The target is a nuclear transport factor 2 family protein from Nocardia, possibly just one domain of it. The binder is an antibody Fv, numbered sequentially along each chain.

Target: MGAENYKQLMQTVFAELAQGRPARLFEIMADDCRWTVIGTTPWSGHHAGRQAIDDFVEMVDRRFTGRITSTADRFIAEGEYVVVQFHGHATTTEGRPYNNTYCWVCRLIDGKLRQITEYADTQLAMTTLFSS

Starting design: VH: DVQLQESGPSLVKPSQTLSLTCSVTGDSKRINYLSWIRKFPGNRLEYMGFVKNNGFSYYNPSLKSRISITRDTSKNQYYLDLNSVTTEDTATYYCANYPLGYWGQGTLVTVSA VL: DIVLTQSPATLSVTPGNSVSLSCRASQSIFNLLHWYQQKSHESPRLLIKYASRLMSGIPSRFSGSGSGTDFTLSINSVETEDFGMYFCQQDYGLPVTFGGGTKLEIK

Predicted complex (target, then binder):
Amino acid sequence: MGAENYKQLMQTVFAELAQGRPARLFEIMADDCRWTVIGTTPWSGHHAGRQAIDDFVEMVDRRFTGRITSTADRFIAEGEYVVVQFHGHATTTEGRPYNNTYCWVCRLIDGKLRQITEYADTQLAMTTLFSS
Amino acid sequence: DVQLQESGPSLVKPSQTLSLTCSVTGDSKRINYLSWIRKFPGNRLEYMGFVKNNGFSYYNPSLKSRISITRDTSKNQYYLDLNSVTTEDTATYYCANYPLGYWGQGTLVTVSA
Amino acid sequence: DIVLTQSPATLSVTPGNSVSLSCRASQSIFNLLHWYQQKSHESPRLLIKYASRLMSGIPSRFSGSGSGTDFTLSINSVETEDFGMYFCQQDYGLPVTFGGGTKLEIK
């Protein structure tokens, strides 16, 4: 399976994420997928396997009200990797906007998402989600 | 301001379903995330679960097969159902808008034959 | 589950003196630790969130500190209305858990 096919797969995932629908993302995840978040925030670290990822998603989701959307800006594919630059829109349970900018380095094997490494503005995360 | 008030029976028999209502008054749009918490005799607090205004819910695994938390947005009411109760479910039950810090007054429910 | 251990279980103090209440987590919870006060026949009242952020309307004699596993609630110059139960609560992990409480009572 070539890099262009993996790029197209991630494009279908982000078409749904732009509408706040994450189900396709979780459908293509391998059972042993690892989601790594950079930095030293409360969300940072390695979330490996279905249970850990479900727990991480719950930690994220309970901070926000309404729909969380992610809008892709660029896809770059090479080998087993697809890099997606995107921006997010979310509102905290206290009514504050949280509109971070992201880069995912995704590794795909046999049509399944095996790794996500998530880069984001950790200063925005700390100031909006975990402090004042 | 937002005000939360629990209501329901104060006495429930073992094996029955405990059903409670949380009524929200005042600025109800501030309630995005409604939780149920209970306080046992001896001051131990247990987080039971939540429901969000979009219908998504979470249940403490210790209660997962017995608990349901739902809402009726048209009435600004939230519901707790706890099935197959035993005397160990005797507690004061609170609804709360975690993490904003709004708590109801609590209602004592005694489970007794 | 993440266990929160509060100490001491009971703390006796003469009004006007200062006290510190401890909460220790069984694993790092970063700063995702909140403090509640509960007086007799009342519901819990949120005092401090994110370890150190004082909630609006809470007297400035209350403060919180700590991160990781060790957290402290401090009351400078305790007043008679401060007596009651104090609970810590973490929201880093699921399920959300509470400490066993510290009873603050008049000496």

The site centers on a charged helical stretch of the target (D54, D55, E58, D61, R62, R63), flanked by loops carrying P42, E94 and F130. Every structure and binding outcome here is computed rather than measured. Each variant is compared with the incumbent, the best design so far.

## Light 30

The edit is F to Y at light position 30, where F30 rests on the target's T41 and P42. This variant is predicted to bind more weakly than the incumbent. Its pose is uncertain, but the added hydroxyl may suit this patch poorly.

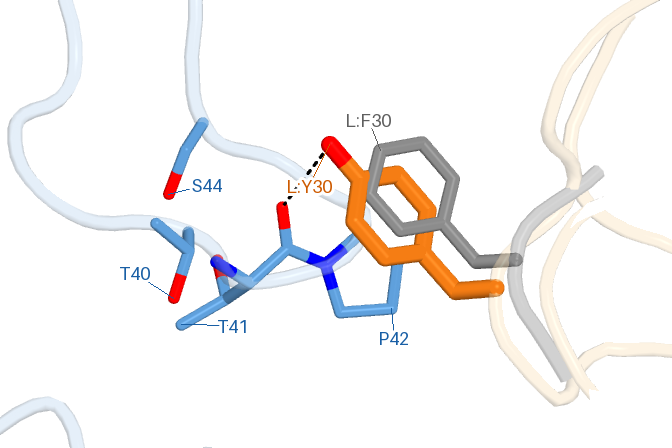
Light F to Y at position 30 near target T41 and P42, with the old side chain gray, the new orange and target residues blue. Here and below, any dashes link polar atoms that lie close in one sampled model; a bond that most other predictions lack is treated as absent in the text.

## Light 91

Next is D to I at light position 91. D91 salt-bridges target R63, and its backbone hydrogen-bonds to R62. Predicted binding worsens. No reliable pose emerges, though isoleucine cannot replace a charge partner for arginine.

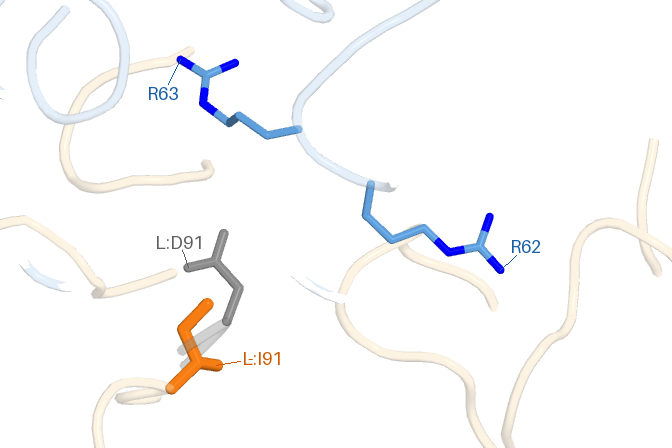
Light D to I at position 91, beside target R62 and R63.

## Light 50

Light Y50 lies against target F130 and hydrogen-bonds to R63 and the L129 backbone. The model says Y to W at position 50 likely diminishes binding. The placement is unresolved; losing the hydroxyl and adding bulk are both plausible costs.

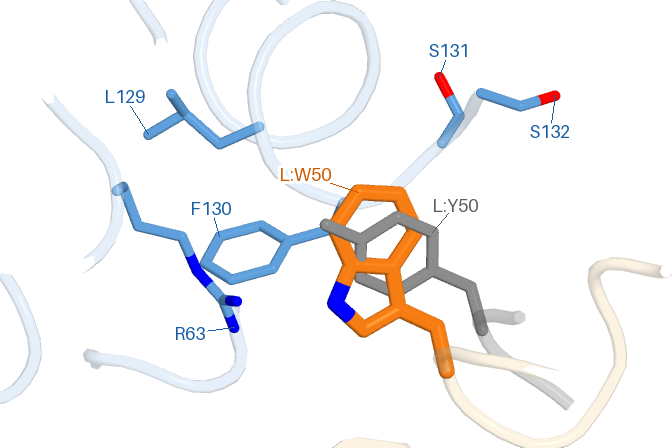
Light Y to W at position 50, near target R63, L129 and F130.

## Light 31

N to S at light position 31 shortens a residue that hydrogen-bonds to the target's F130 backbone. In silico, it looks like a wash. With no dependable pose, it is unclear whether serine keeps that bond. The starting design stays the incumbent.

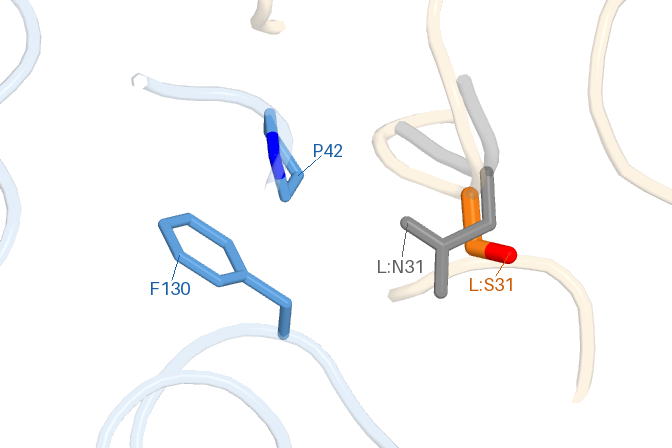
Light N to S at position 31, near target P42 and F130.

## Heavy 53 and 58

This variant combines heavy N to S at position 53 and Y to R at position 58. Neither original residue touches the target consistently. The pair is predicted to bind more strongly, and both edits carry forward.

S53 makes no steady contact either, while R58 salt-bridges target D55 and E58. Heavy Y98 also settles against R62, and heavy K52 loses its hydrogen bonds to the target backbone. Charge pairing is a plausible explanation, though this variant cannot separate the edits.

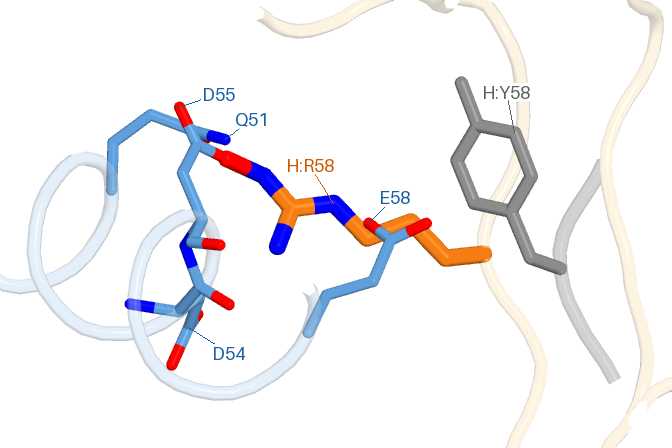
Heavy Y to R at position 58, near target D54, D55 and E58.

## Heavy 33

Here the edit is Y to R at heavy position 33, whose ring leans on target E58 and R62. Predicted binding improves greatly, making this the incumbent. R33 still packs against R62 and adds salt bridges to E58 and D61. Arginine probably suits the spot because its long stem preserves packing while its tip pairs with the acids.

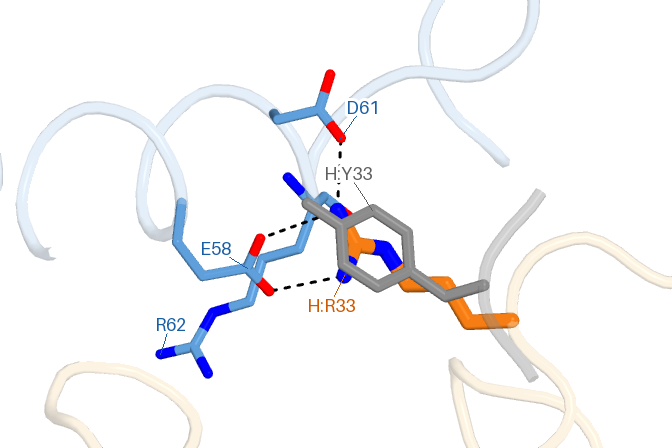
Heavy Y to R at position 33, with target E58, D61 and R62.

## Heavy 33 and light 53

R to W at heavy position 33 comes with R to H at light position 53. The heavy arginine pairs with target E58 and D61; the light one pairs with E94 and touches S132. The model says these edits likely diminish binding sharply. W33 covers E58, D61 and R62 without salt bridges, and H53 has no lasting contact. Lost charge pairing at either site could be responsible.

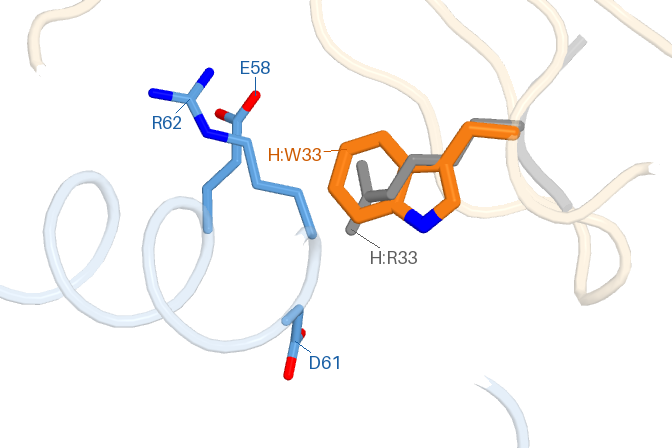
Heavy R to W at position 33, against target E58, D61 and R62.

## Heavy 98 and light 52

The edits are Y to R at heavy position 98, which packs against target R62, and S to Y at light position 52, which grazes S132. Computationally, this looks like a major downgrade. The pose is unreliable, so repulsion between the new arginine and R62 is only a guess.

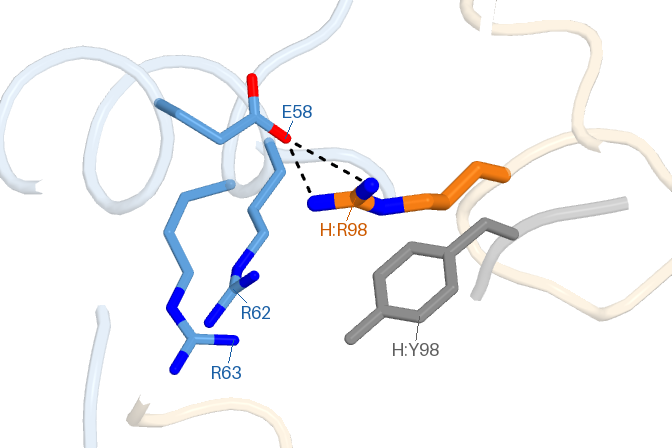
Heavy Y to R at position 98, near target E58, R62 and R63.

## Light 30 again

F to L at light position 30 replaces the ring resting on target T41 and P42. This variant is expected to bind more weakly. Leucine reaches P42 but loses T41. Taken with the tyrosine result, that suggests the patch prefers a broad, wholly nonpolar ring.

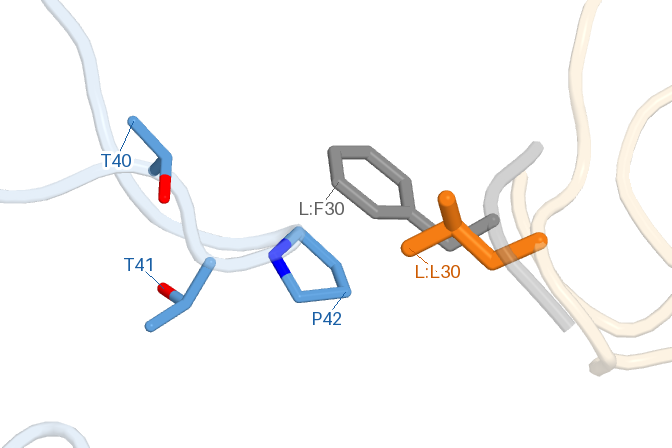
Light F to L at position 30, beside target T41 and P42.

## Heavy 52 and light 52

K to H at heavy position 52 alters a salt-bridge partner of target D61. It comes with S to Y at light position 52, at the edge of S132. Modelled binding worsens. H52 offers D61 a hydrogen bond instead, and Y52 packs against S132 while light R53 loses that packing. Either the weaker charge pairing or the added bulk might explain it.

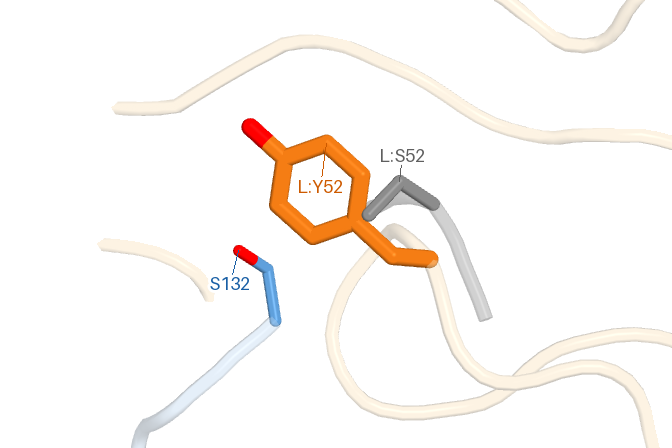
Light S to Y at position 52, next to target S132.

## Heavy 58 and light 30

R to S at heavy position 58 joins F to L at light position 30. The arginine engages target D54, D55 and E58, and the phenylalanine covers T41 and P42. By the model, the pair likely cuts binding substantially, and the pose is uncertain. The leucine edit alone costs less, suggesting that removing the arginine adds to the damage.

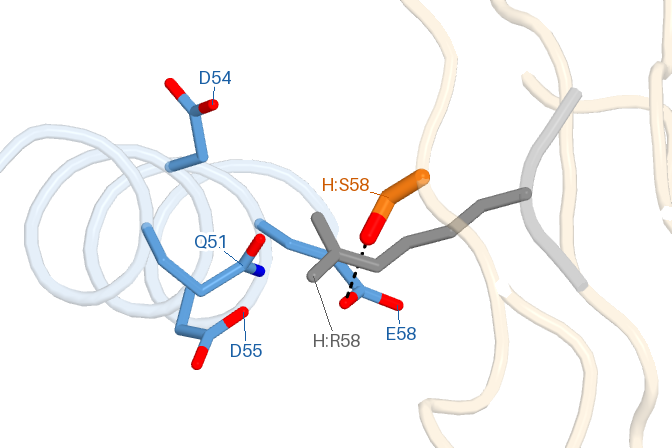
Heavy R to S at position 58, near target D54, D55 and E58.

## Light 93 and 94

The light edits are G to E at position 93 and L to N at position 94. The G93 backbone hydrogen-bonds to target R62, and L94 lies across D55, E58 and M59. In silico, this looks like a steep downgrade. E93 only brushes R62, N94 hydrogen-bonds to it, and light D91 loses its salt bridge to R63. Together the edits probably disturb how this loop sits.

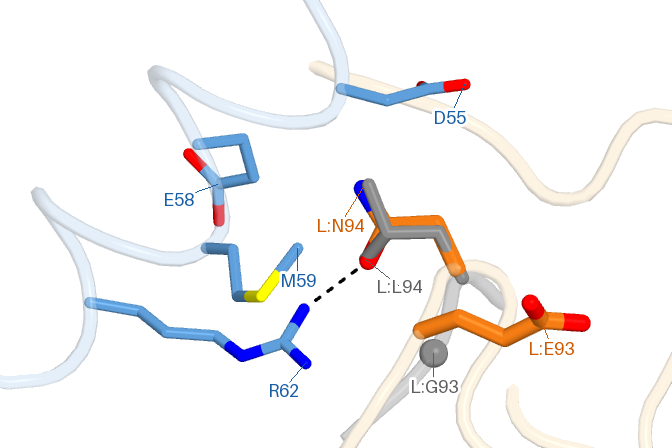
Light G to E at position 93 and L to N at position 94, near target D55, E58, M59 and R62.

## Heavy 98 and light 91

Y to S at heavy position 98 is paired with D to P at light position 91. Y98 leans on target R62, while D91 salt-bridges R63 and makes backbone hydrogen bonds to both arginines. Binding is predicted to be far weaker. There is no trustworthy pose, but serine gives up the ring, and proline lacks both the charge and a backbone NH.

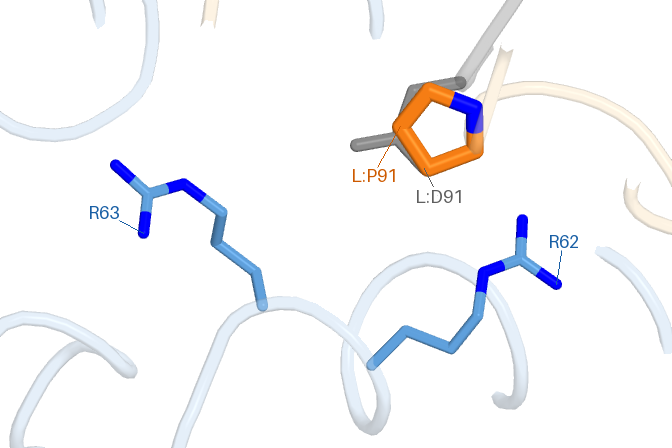
Light D to P at position 91, beside target R62 and R63.

## Light 32

L to V at light position 32 trims a side chain touching target P42 and F130. Computed binding worsens sharply. V32 holds no steady contact, and light D91 loses its salt bridge to R63. Valine seems too short to fill this hydrophobic space, with effects spreading to its neighbors.

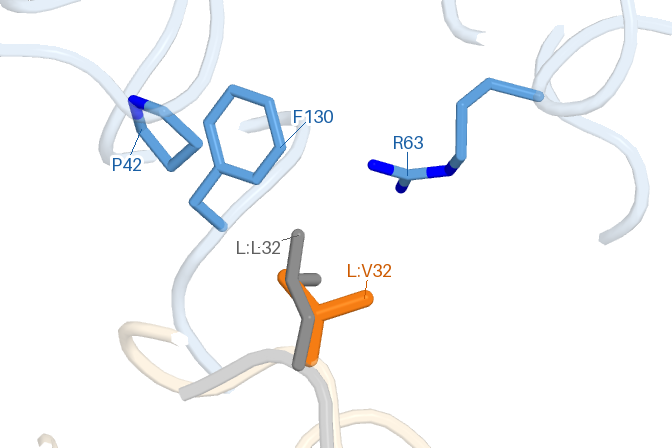
Light L to V at position 32, near target P42, R63 and F130.

## Heavy 58

R to Y at heavy position 58 restores the starting residue in place of the arginine engaging target D54, D55 and E58. The model says this likely diminishes binding greatly. Tyrosine makes no consistent contact. This isolates the arginine's contribution and supports the inference that these acids favor a long, positive partner.

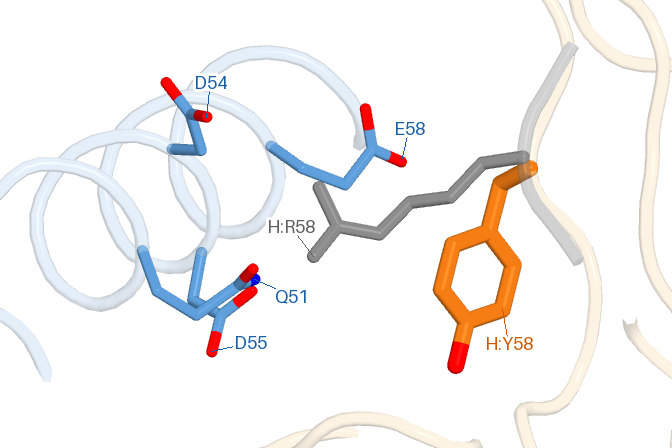
Heavy R to Y at position 58, near target D54, D55 and E58.

## Light 94

L to V at light position 94 shortens the residue spanning target D55, E58 and M59. In silico, it looks like an upgrade, and it becomes the incumbent. V94 keeps D55 and E58 but releases M59, while heavy N32 gains packing and a hydrogen bond with T65. The smaller side chain may let the Fv seat better, though the local contacts alone do not explain the gain.

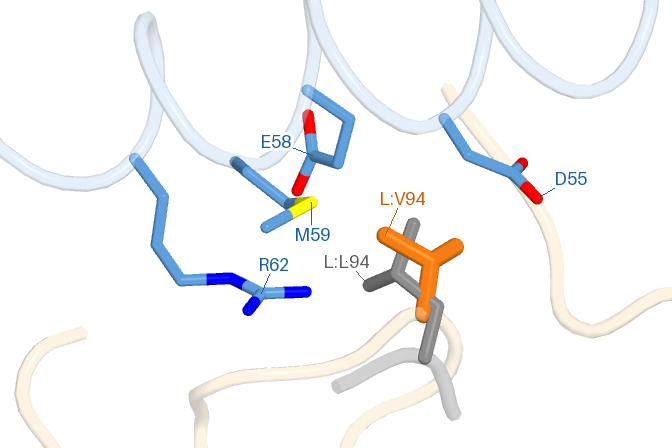
Light L to V at position 94, with target D55, E58 and M59.

## Light 94 and 96

The light edits are V to L at position 94, which touches target D55 and E58, and V to T at position 96, which skims R62. This variant is predicted to bind more weakly. L94 regains M59, T96 has no stable contact, and heavy N32 loses T65 despite new bonds to R62 elsewhere. That fits a preference for valine at 94, leaving threonine's own effect unknown.

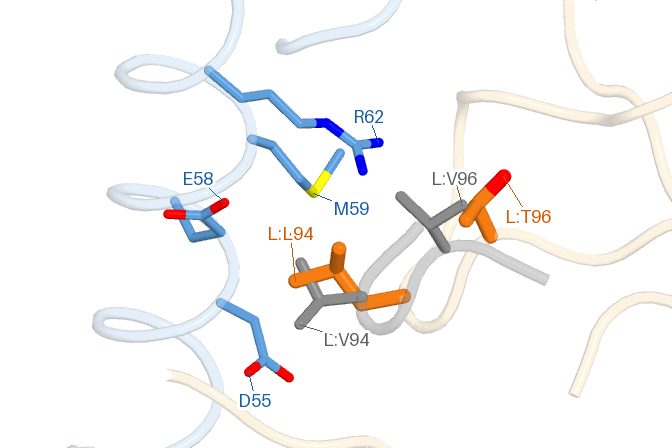
Light V to L at position 94 and V to T at position 96, near target D55, E58, M59 and R62.

## What the target wants

The best design carries heavy R33, S53 and R58 plus light V94. It has a confidently modelled interface and is predicted to bind far better than the start.

Final design: VH: DVQLQESGPSLVKPSQTLSLTCSVTGDSKRINRLSWIRKFPGNRLEYMGFVKSNGFSRYNPSLKSRISITRDTSKNQYYLDLNSVTTEDTATYYCANYPLGYWGQGTLVTVSA VL: DIVLTQSPATLSVTPGNSVSLSCRASQSIFNLLHWYQQKSHESPRLLIKYASRLMSGIPSRFSGSGSGTDFTLSINSVETEDFGMYFCQQDYGVPVTFGGGTKLEIK

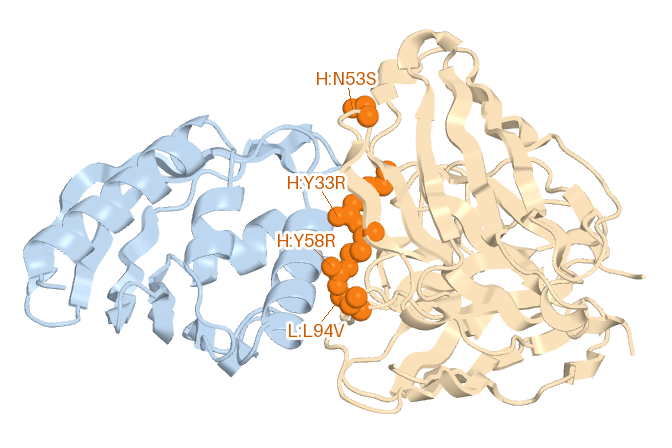
The final complex, with the target pale blue, the binder pale orange and side chains differing from the start as orange spheres.

The predictions favor long, positive side chains facing the target's acids: heavy R33 at E58 and D61, and heavy R58 at D54 and D55. Heavy K52 (at D61), light R53 (at E94) and heavy Y98 (against R62) look worth keeping, though they change only in paired edits. The basic spot at target R63 favors an acid, light D91.

The nonpolar contacts appear sensitive to size, with phenylalanine preferred at light 30 over T41 and P42, leucine at light 32 against F130, and compact valine at light 94. Tyrosine beats tryptophan at light 50, while light 31 seems to tolerate serine. The predictions argue against removing charge partners, shortening light L32, or making light 93 and 94 polar together.